The target is a DUF2288 domain-containing protein from Gammaproteobacteria.

Target sequence: MTTEEKPDPRTLLNRETARIGWSELERHFASGAMVTVSHELDLVEVGARFIEDDKKAVAAWLEGGYLRRTGEEEAQRWSAQDATLWCVVVAPWVLVQEPR

Starting minibinder sequence: QFIVVYFDDADLQSAAGARRIANRVIYLLDQQGGEEAVEYYLDMLRERAERGASGRRGVLEVLRHIMAYYREHPEEADVYRAVERLYLELAR

Folding the sequences together gives this model.
Amino acid sequence: MTTEEKPDPRTLLNRETARIGWSELERHFASGAMVTVSHELDLVEVGARFIEDDKKAVAAWLEGGYLRRTGEEEAQRWSAQDATLWCVVVAPWVLVQEPR
Amino acid sequence: QFIVVYFDDADLQSAAGARRIANRVIYLLDQQGGEEAVEYYLDMLRERAERGASGRRGVLEVLRHIMAYYREHPEEADVYRAVERLYLELAR
Repeated sequence: MTTEEKPDPRTLLNRETARIGWSELERHFASGAMVTVSHELDLVEVGARFIEDDKKAVAAWLEGGYLRRTGEEEAQRWSAQDATLWCVVVAPWVLVQEPR
Repeated sequence: QFIVVYFDDADLQSAAGARRIANRVIYLLDQQGGEEAVEYYLDMLRERAERGASGRRGVLEVLRHIMAYYREHPEEADVYRAVERLYLELAR
């Protein structure tokens, strides 16, 4: 446990943003932990708001359709494509976004 | 349009930090695309390199990671060449 200066969560989230294949992500979809992030949002900003527990921002994104719990249709598509997705983990959530 | 990289100058002092910066730049280029974005991020990196020798070494490491990524993406050859040009400039 550190008592020193904490870095900006966005800096920490940079190290966790990665391209991950569906075979590694599938278990997170199966457990219900996966959230699809719209191309219009920056994964690091979304992750930061999750870390900050910014319920208003997250709720607004959910209501606007910018975030959604990953659905079966998306999972089937990504499985069929053997997709690789941009991913950031903010426990217990796994945020994913398709590459353009 | 505002495009944020999110890195600490201390990140330029380690191989792991340089890799994180490179990954973020690659992500932003993937999401934004276009010559203007490439120029913006390369100018940002050049400015950091000009601050001193340790910054220059860190930026060279970042550029190597970015080039390694785009070497595997020949459809983005213009990006690779732009990054390589800056790398060679700073490596002199």

All structures and binding changes here come from a computational model's assessment of predicted interfaces, not from measurements.

## Design 1

What does Tyr27Leu, in the binder's second helix, do?

Prediction: It is expected to weaken binding. Tyr27 packs against the target's Leu43, Trp86 and Gln97, and hydrogen-bonds to Gln97 and the Leu43 backbone. Leucine has neither the ring nor the hydroxyl, which may be why the binder can no longer be placed reliably.

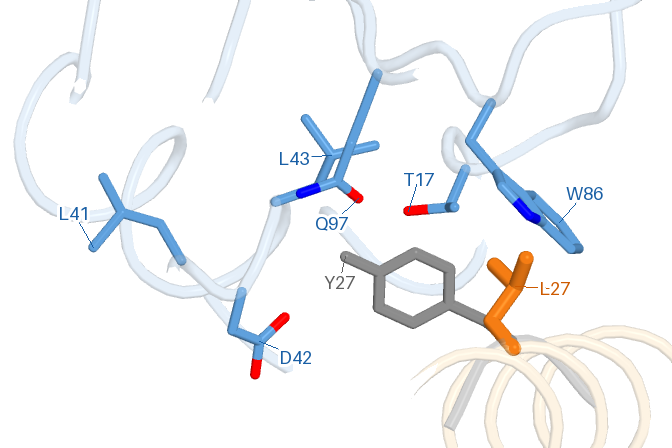
Tyr27Leu overlaid on the earlier pose near target Leu43, Trp86 and Gln97, with the old side chain gray, the new one orange and target residues blue. In every panel, a dashed line is a polar contact in that particular model; a bond that most other predictions lack is treated as absent in the text.

## Design 2

How does Tyr6Trp, in the binder's N-terminal loop, fare?

Prediction: The modelled interface deteriorates. Tyr6 rests against the target's Arg10 and Val44 and hydrogen-bonds to Glu45 and, through its backbone, Asn14. The bulkier tryptophan may fit poorly, though its position is uncertain.

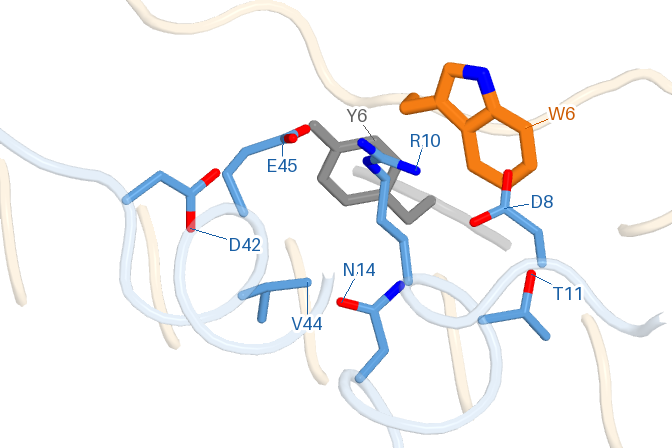
Tyr6Trp beside target Arg10, Asn14, Val44 and Glu45.

## Design 3

What happens when Asn23His, Tyr27Leu and Gln31Asp are combined in helix 2?

Prediction: Binding is expected to weaken sharply. Originally, Asn23 hydrogen-bonds to the target's Thr17 backbone, and the Gln31 backbone to target Arg100. No dependable pose remains. The loss exceeds that of Tyr27Leu alone, suggesting that one or both added mutations contribute.

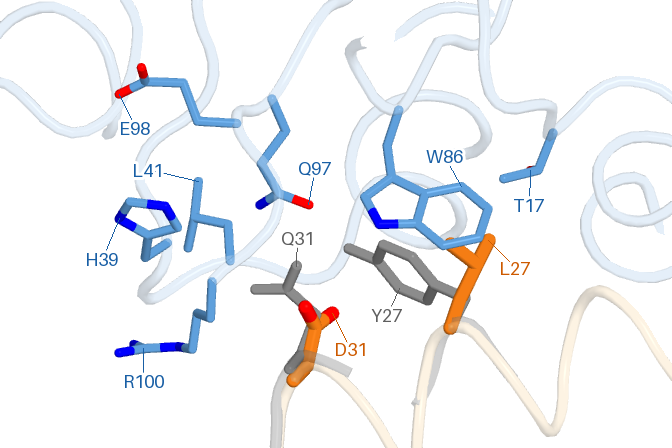
Tyr27Leu and Gln31Asp overlaid on the earlier pose near target Leu41, Trp86, Gln97 and Arg100.

## Design 4

What is the effect of Val5Lys in the N-terminal loop together with Tyr27Phe?

Prediction: This design is expected to bind more weakly, and its placement is unclear. Val5 hydrogen-bonds to the target's Asn14 through its backbone. Phenylalanine keeps Tyr27's ring but lacks its hydrogen-bonding hydroxyl, a plausible cost, although the new lysine could also be responsible.

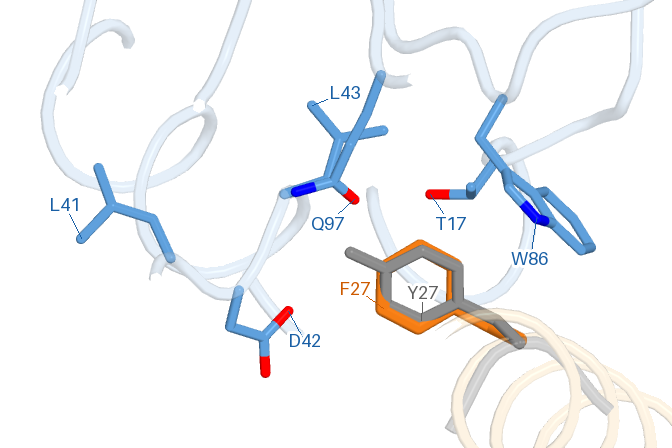
Tyr27Phe beside target Leu43, Trp86 and Gln97.

## Design 5

How does the binder respond to Phe7Tyr in the same loop and Arg24Met in helix 2?

Prediction: The pair is expected to hurt badly. Phe7 has no consistent target contact, whereas Arg24 packs against the target's Asn14 and Val44 and forms a salt bridge with Asp42. Neutral methionine cannot form that bridge, making it the likelier cause, but the pose is unresolved and the mutations are not separated.

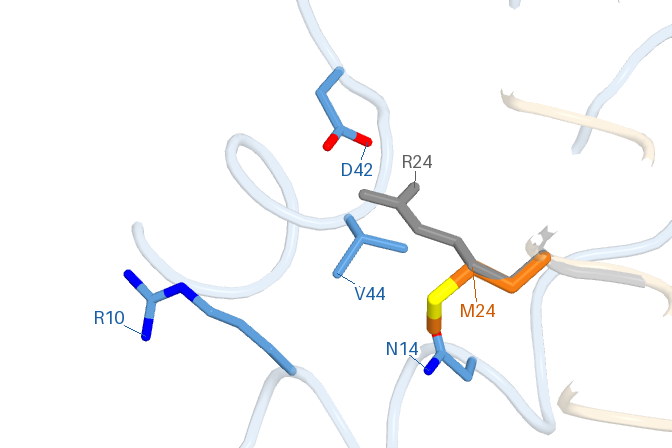
Arg24Met overlaid on the earlier pose near target Asn14, Asp42 and Val44.

## Design 6

What follows from Tyr6Met, Asn23Asp and Asp30Phe?

Prediction: The modelled interface worsens, leaving no trustworthy pose. The binder's Asp30 lies against the target's Pro99 and hydrogen-bonds to Trp86 and the Arg100 backbone, bonds a phenyl ring cannot make. Position 23 also loses a side-chain donor and position 6 its hydroxyl, so any of the three may matter.

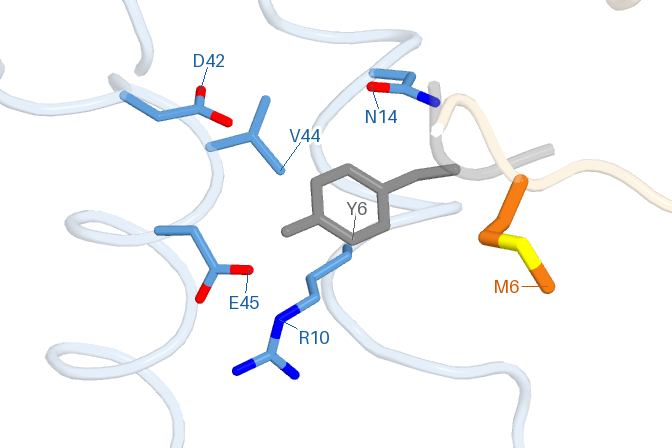
Tyr6Met overlaid on the earlier pose near target Arg10, Val44 and Glu45.

## Design 7

How do Asn23Arg, Asp30Gly and Gln31Tyr act together in helix 2?

Prediction: They are expected to weaken binding greatly. The binder residues they replace hydrogen-bond to the target's Thr17, Trp86 and Arg100. Glycine removes a bonding side chain and may loosen the helix, while the other two add bulk. With no convincing pose, the cause stays open.

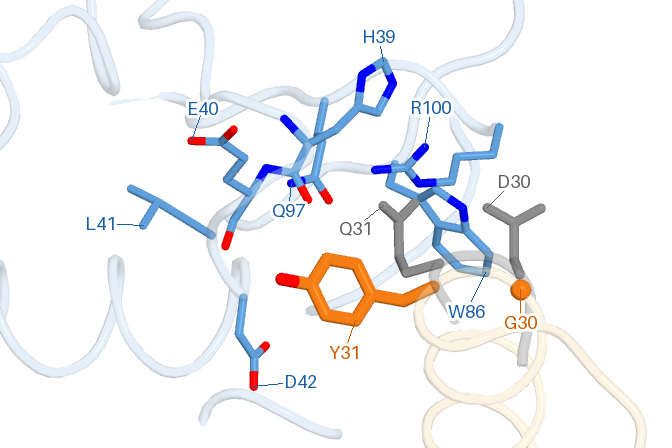
Gln31Tyr and Asp30Gly overlaid on the earlier pose near target Asp42, Trp86 and Arg100.

## Design 8

What does Tyr6Leu do when paired with Arg20Gly in helix 2?

Prediction: The modelled interface improves greatly. Arg20 lies against the target's Arg15, pressing like charges together, whereas Gly20 only grazes Asn14 and Arg15. Relief of that repulsion is a likely explanation, though the mutations arrive together. Leu6 keeps none of Tyr6's steady contacts. Elsewhere, the binder's Asn23 gains a hydrogen bond to the target's Asn14 backbone, and Gln31 trades its bond to target Arg100 for packing. This becomes the best design so far, and both mutations carry forward.

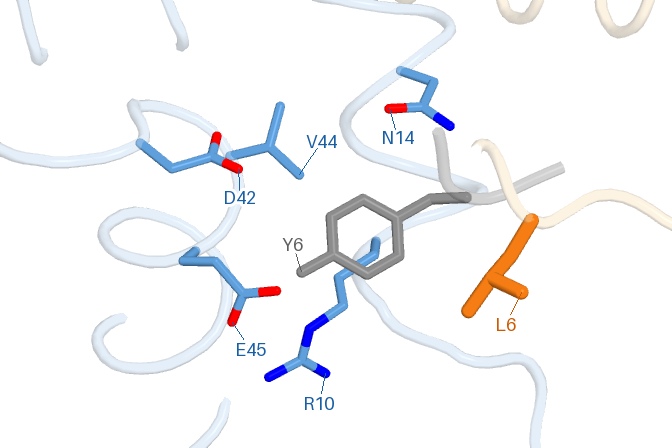
Tyr6Leu beside target Arg10, Asn14, Val44 and Glu45.

## Design 9

What comes of adding Ile3Val near the N-terminus, Asp30Asn, and Tyr69Leu in helix 4?

Prediction: The design is expected to bind more tightly. Asn30, similar in shape to aspartate, keeps the same contacts with the target's Trp86, Pro99 and Arg100. Val3 loses a faint contact with target Asp42. Leu69 gives up tyrosine's hydrogen bond and packing with target Arg19, which the binder's His73 now touches. These contacts do not clearly explain the gain. All three mutations join the best design so far.

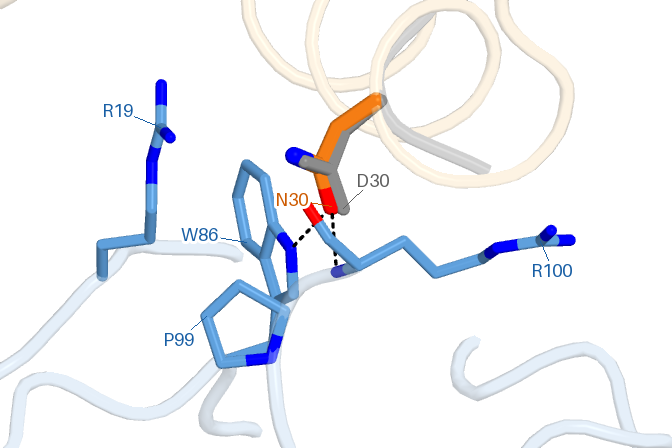
Asp30Asn beside target Trp86, Pro99 and Arg100.

## Design 10

What does Asn30Phe do on its own?

Prediction: It is expected to weaken binding severely. Asn30's hydrogen bonds and packing give way to glancing contacts with the target's Arg19 and Arg100. The binder's Ala16 and His73 also lose their packing against target Arg15 and Arg19, respectively. The site apparently suits a small polar group better than a large hydrophobic ring.

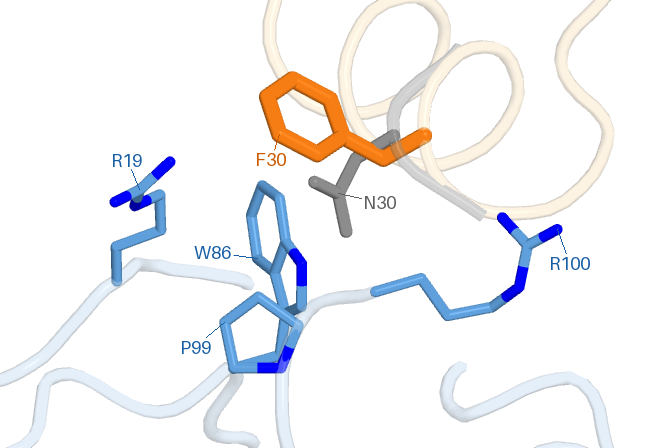
Asn30Phe beside target Arg19, Trp86, Pro99 and Arg100.

## Design 11

How does Asn23Arg with Tyr27Ala compare with the best design so far?

Prediction: The modelled interface deteriorates markedly. Asn23 now hydrogen-bonds to the target backbone at Asn14, Arg15 and Thr17, a snug arrangement that arginine may be too long for. Alanine removes the ring that packs against target Leu43 and Trp86. Either could explain why no clear pose emerges.

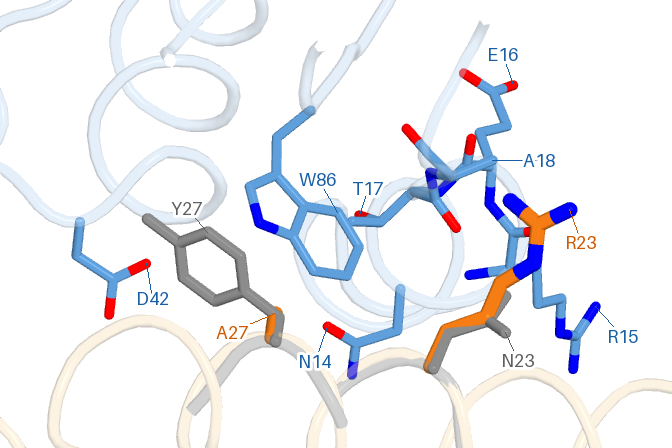
Tyr27Ala and Asn23Arg overlaid on the earlier pose near target Asn14, Arg15, Thr17 and Trp86.

## Design 12

What is the result of Tyr27Arg, Asn30His and Gln31Met?

Prediction: Much weaker binding is expected, and the binder's position is in doubt. The original residues together engage the target's Leu43, Trp86, Gln97, Pro99 and Arg100. Putting a charge in the tyrosine's partly hydrophobic site and a ring at position 30 could each disrupt this patch.

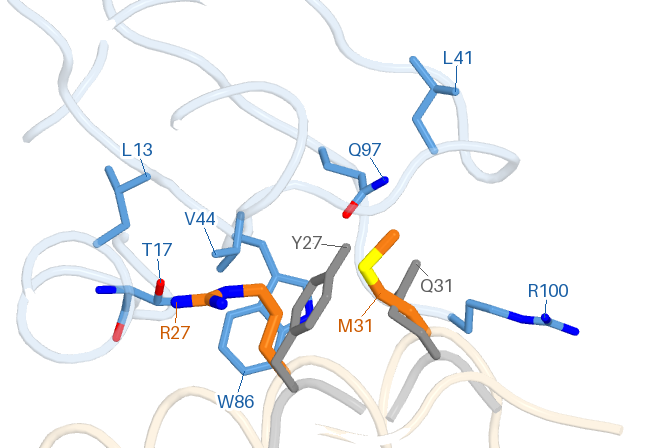
Tyr27Arg and Gln31Met overlaid on the earlier pose near target Leu41, Trp86, Gln97 and Arg100.

## Design 13

What happens with Gly20Arg alone?

Prediction: It is expected to hurt substantially, and no reliable pose is found. Glycine only brushes the target's Asn14 and Arg15, while arginine would return bulk and positive charge beside Arg15. This supports the inference that removing Arg20 helps in Design 8.

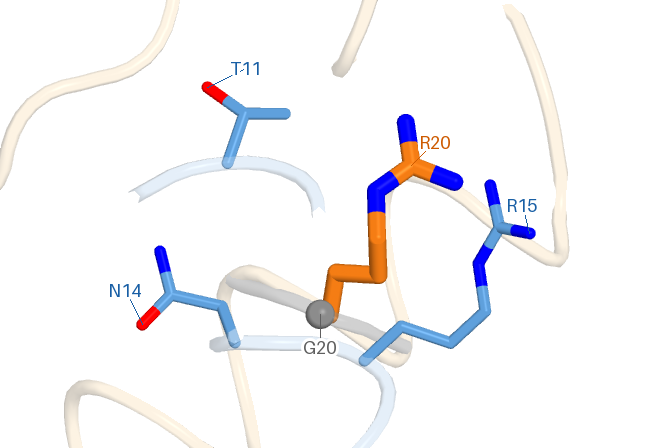
Gly20Arg beside target Thr11, Asn14 and Arg15.

## Design 14

What if Gly20Arg comes with Asp11Glu in helix 1 and Ala16Glu in helix 2?

Prediction: This design is expected to bind far more weakly. In the best design so far, Asp11 forms a salt bridge with the target's Arg15, and Ala16 packs against it. The binder now adopts a different pose in which none of the mutated residues holds a steady contact. The extra negative charge does not appear to offset Arg20.

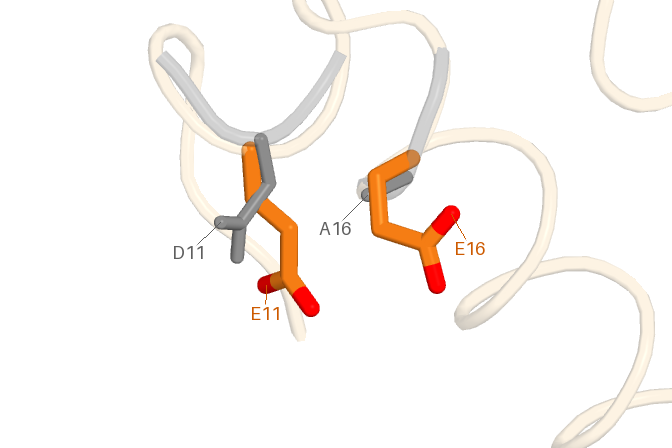
Asp11Glu and Ala16Glu, with the old binder overlaid on the new pose and no target residue close enough to draw.

## Design 15

What does Gln31Arg, in helix 2, do?

Prediction: It is expected to strengthen binding. Gln31 offers a backbone hydrogen bond to the target's Arg100. Arg31 keeps it, packs against and forms a salt bridge with target Asp42, and hydrogen-bonds to the backbone of Glu40 and Leu41. Its length and positive charge appear to suit this acidic loop. The mutation is kept in the best design so far.

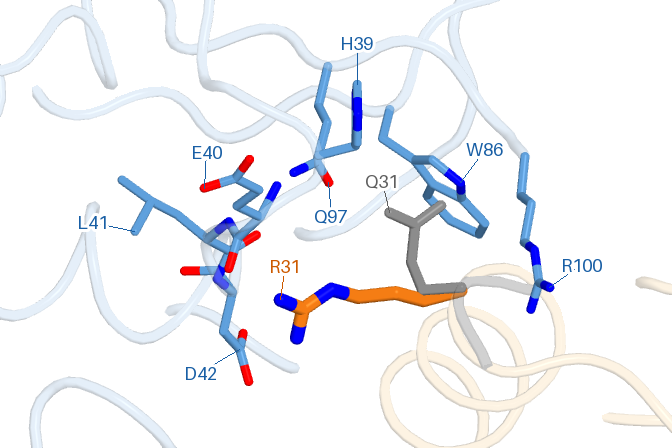
Gln31Arg beside target Glu40, Leu41, Asp42 and Arg100.

## Design 16

How does Asn30Glu fare?

Prediction: The modelled interface deteriorates. Glu30 keeps its hold on the target's Trp86 and gains a salt bridge with Arg19, but loses Pro99 and Arg100. The binder's Leu6 picks up target Arg10 and Asn14, and Asn23 picks up Trp86. However, Asn23 loses its bonds to the target's Asn14 and Arg15 backbone, and Ala16 loses Arg15. The longer side chain may shift the binder at a cost the salt bridge cannot repay.

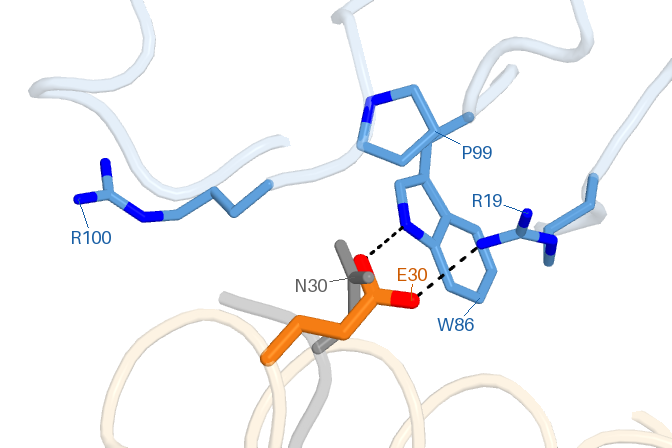
Asn30Glu beside target Arg19, Trp86, Pro99 and Arg100.

## Design 17

What do Ser14Asn, in the loop before helix 2, Ala16Phe and Arg31Leu do together?

Prediction: They are expected to hurt considerably. Leu31 retains only the backbone bond to the target's Arg100, losing Glu40, Leu41 and Asp42. The binder's Asn14 loses serine's light touch on target Arg15, while Phe16 still packs there. Removing Arg31 probably contributes, but the other mutations may add to the loss.

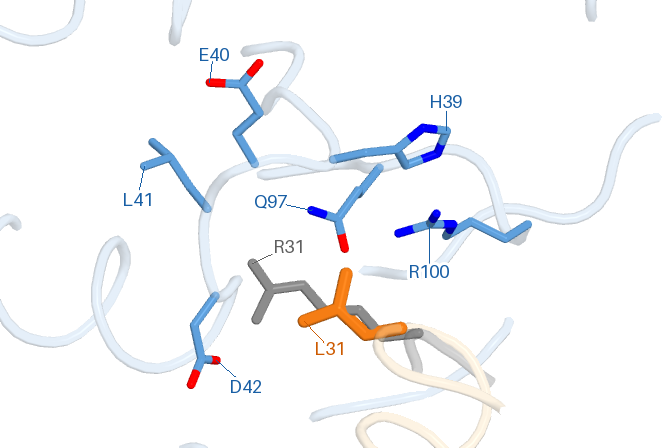
Arg31Leu beside target Glu40, Leu41, Asp42 and Arg100.

## What this target wants from a binder

Design 15 is the best overall, carrying Ile3Val, Tyr6Leu, Arg20Gly, Asp30Asn, Gln31Arg and Tyr69Leu. It has a confidently modelled interface and is predicted to bind far more tightly than the starting design.

Final sequence: QFVVVLFDDADLQSAAGARGIANRVIYLLNRQGGEEAVEYYLDMLRERAERGASGRRGVLEVLRHIMALYREHPEEADVYRAVERLYLELAR

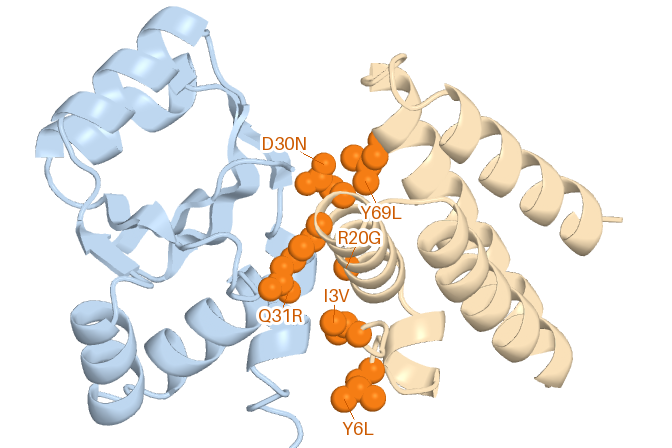
The final complex, with the target pale blue, the binder pale orange and side chains that differ from the start as orange spheres.

The binder's second helix carries most of the interface. The predictions favor tyrosine at position 27, combining packing and hydrogen bonding around the target's Leu43, Trp86 and Gln97, with the binder's Ile26 also against Trp86. They favor short polar side chains at 23 and 30: Asn23 meets the target backbone at Asn14, Arg15 and Thr17, while Asn30 meets Trp86, Pro99 and Arg100. Arginines at 24 and 31 pair with target Asp42, although Arg24 and Asn23 are never changed alone.

Around target Arg15, the predictions favor glycine at binder position 20, with Ala16 packing and Asp11 supplying an opposite charge. They argue against arginine at 20, phenylalanine or glutamate at 30, tryptophan at 6, and replacing Tyr27.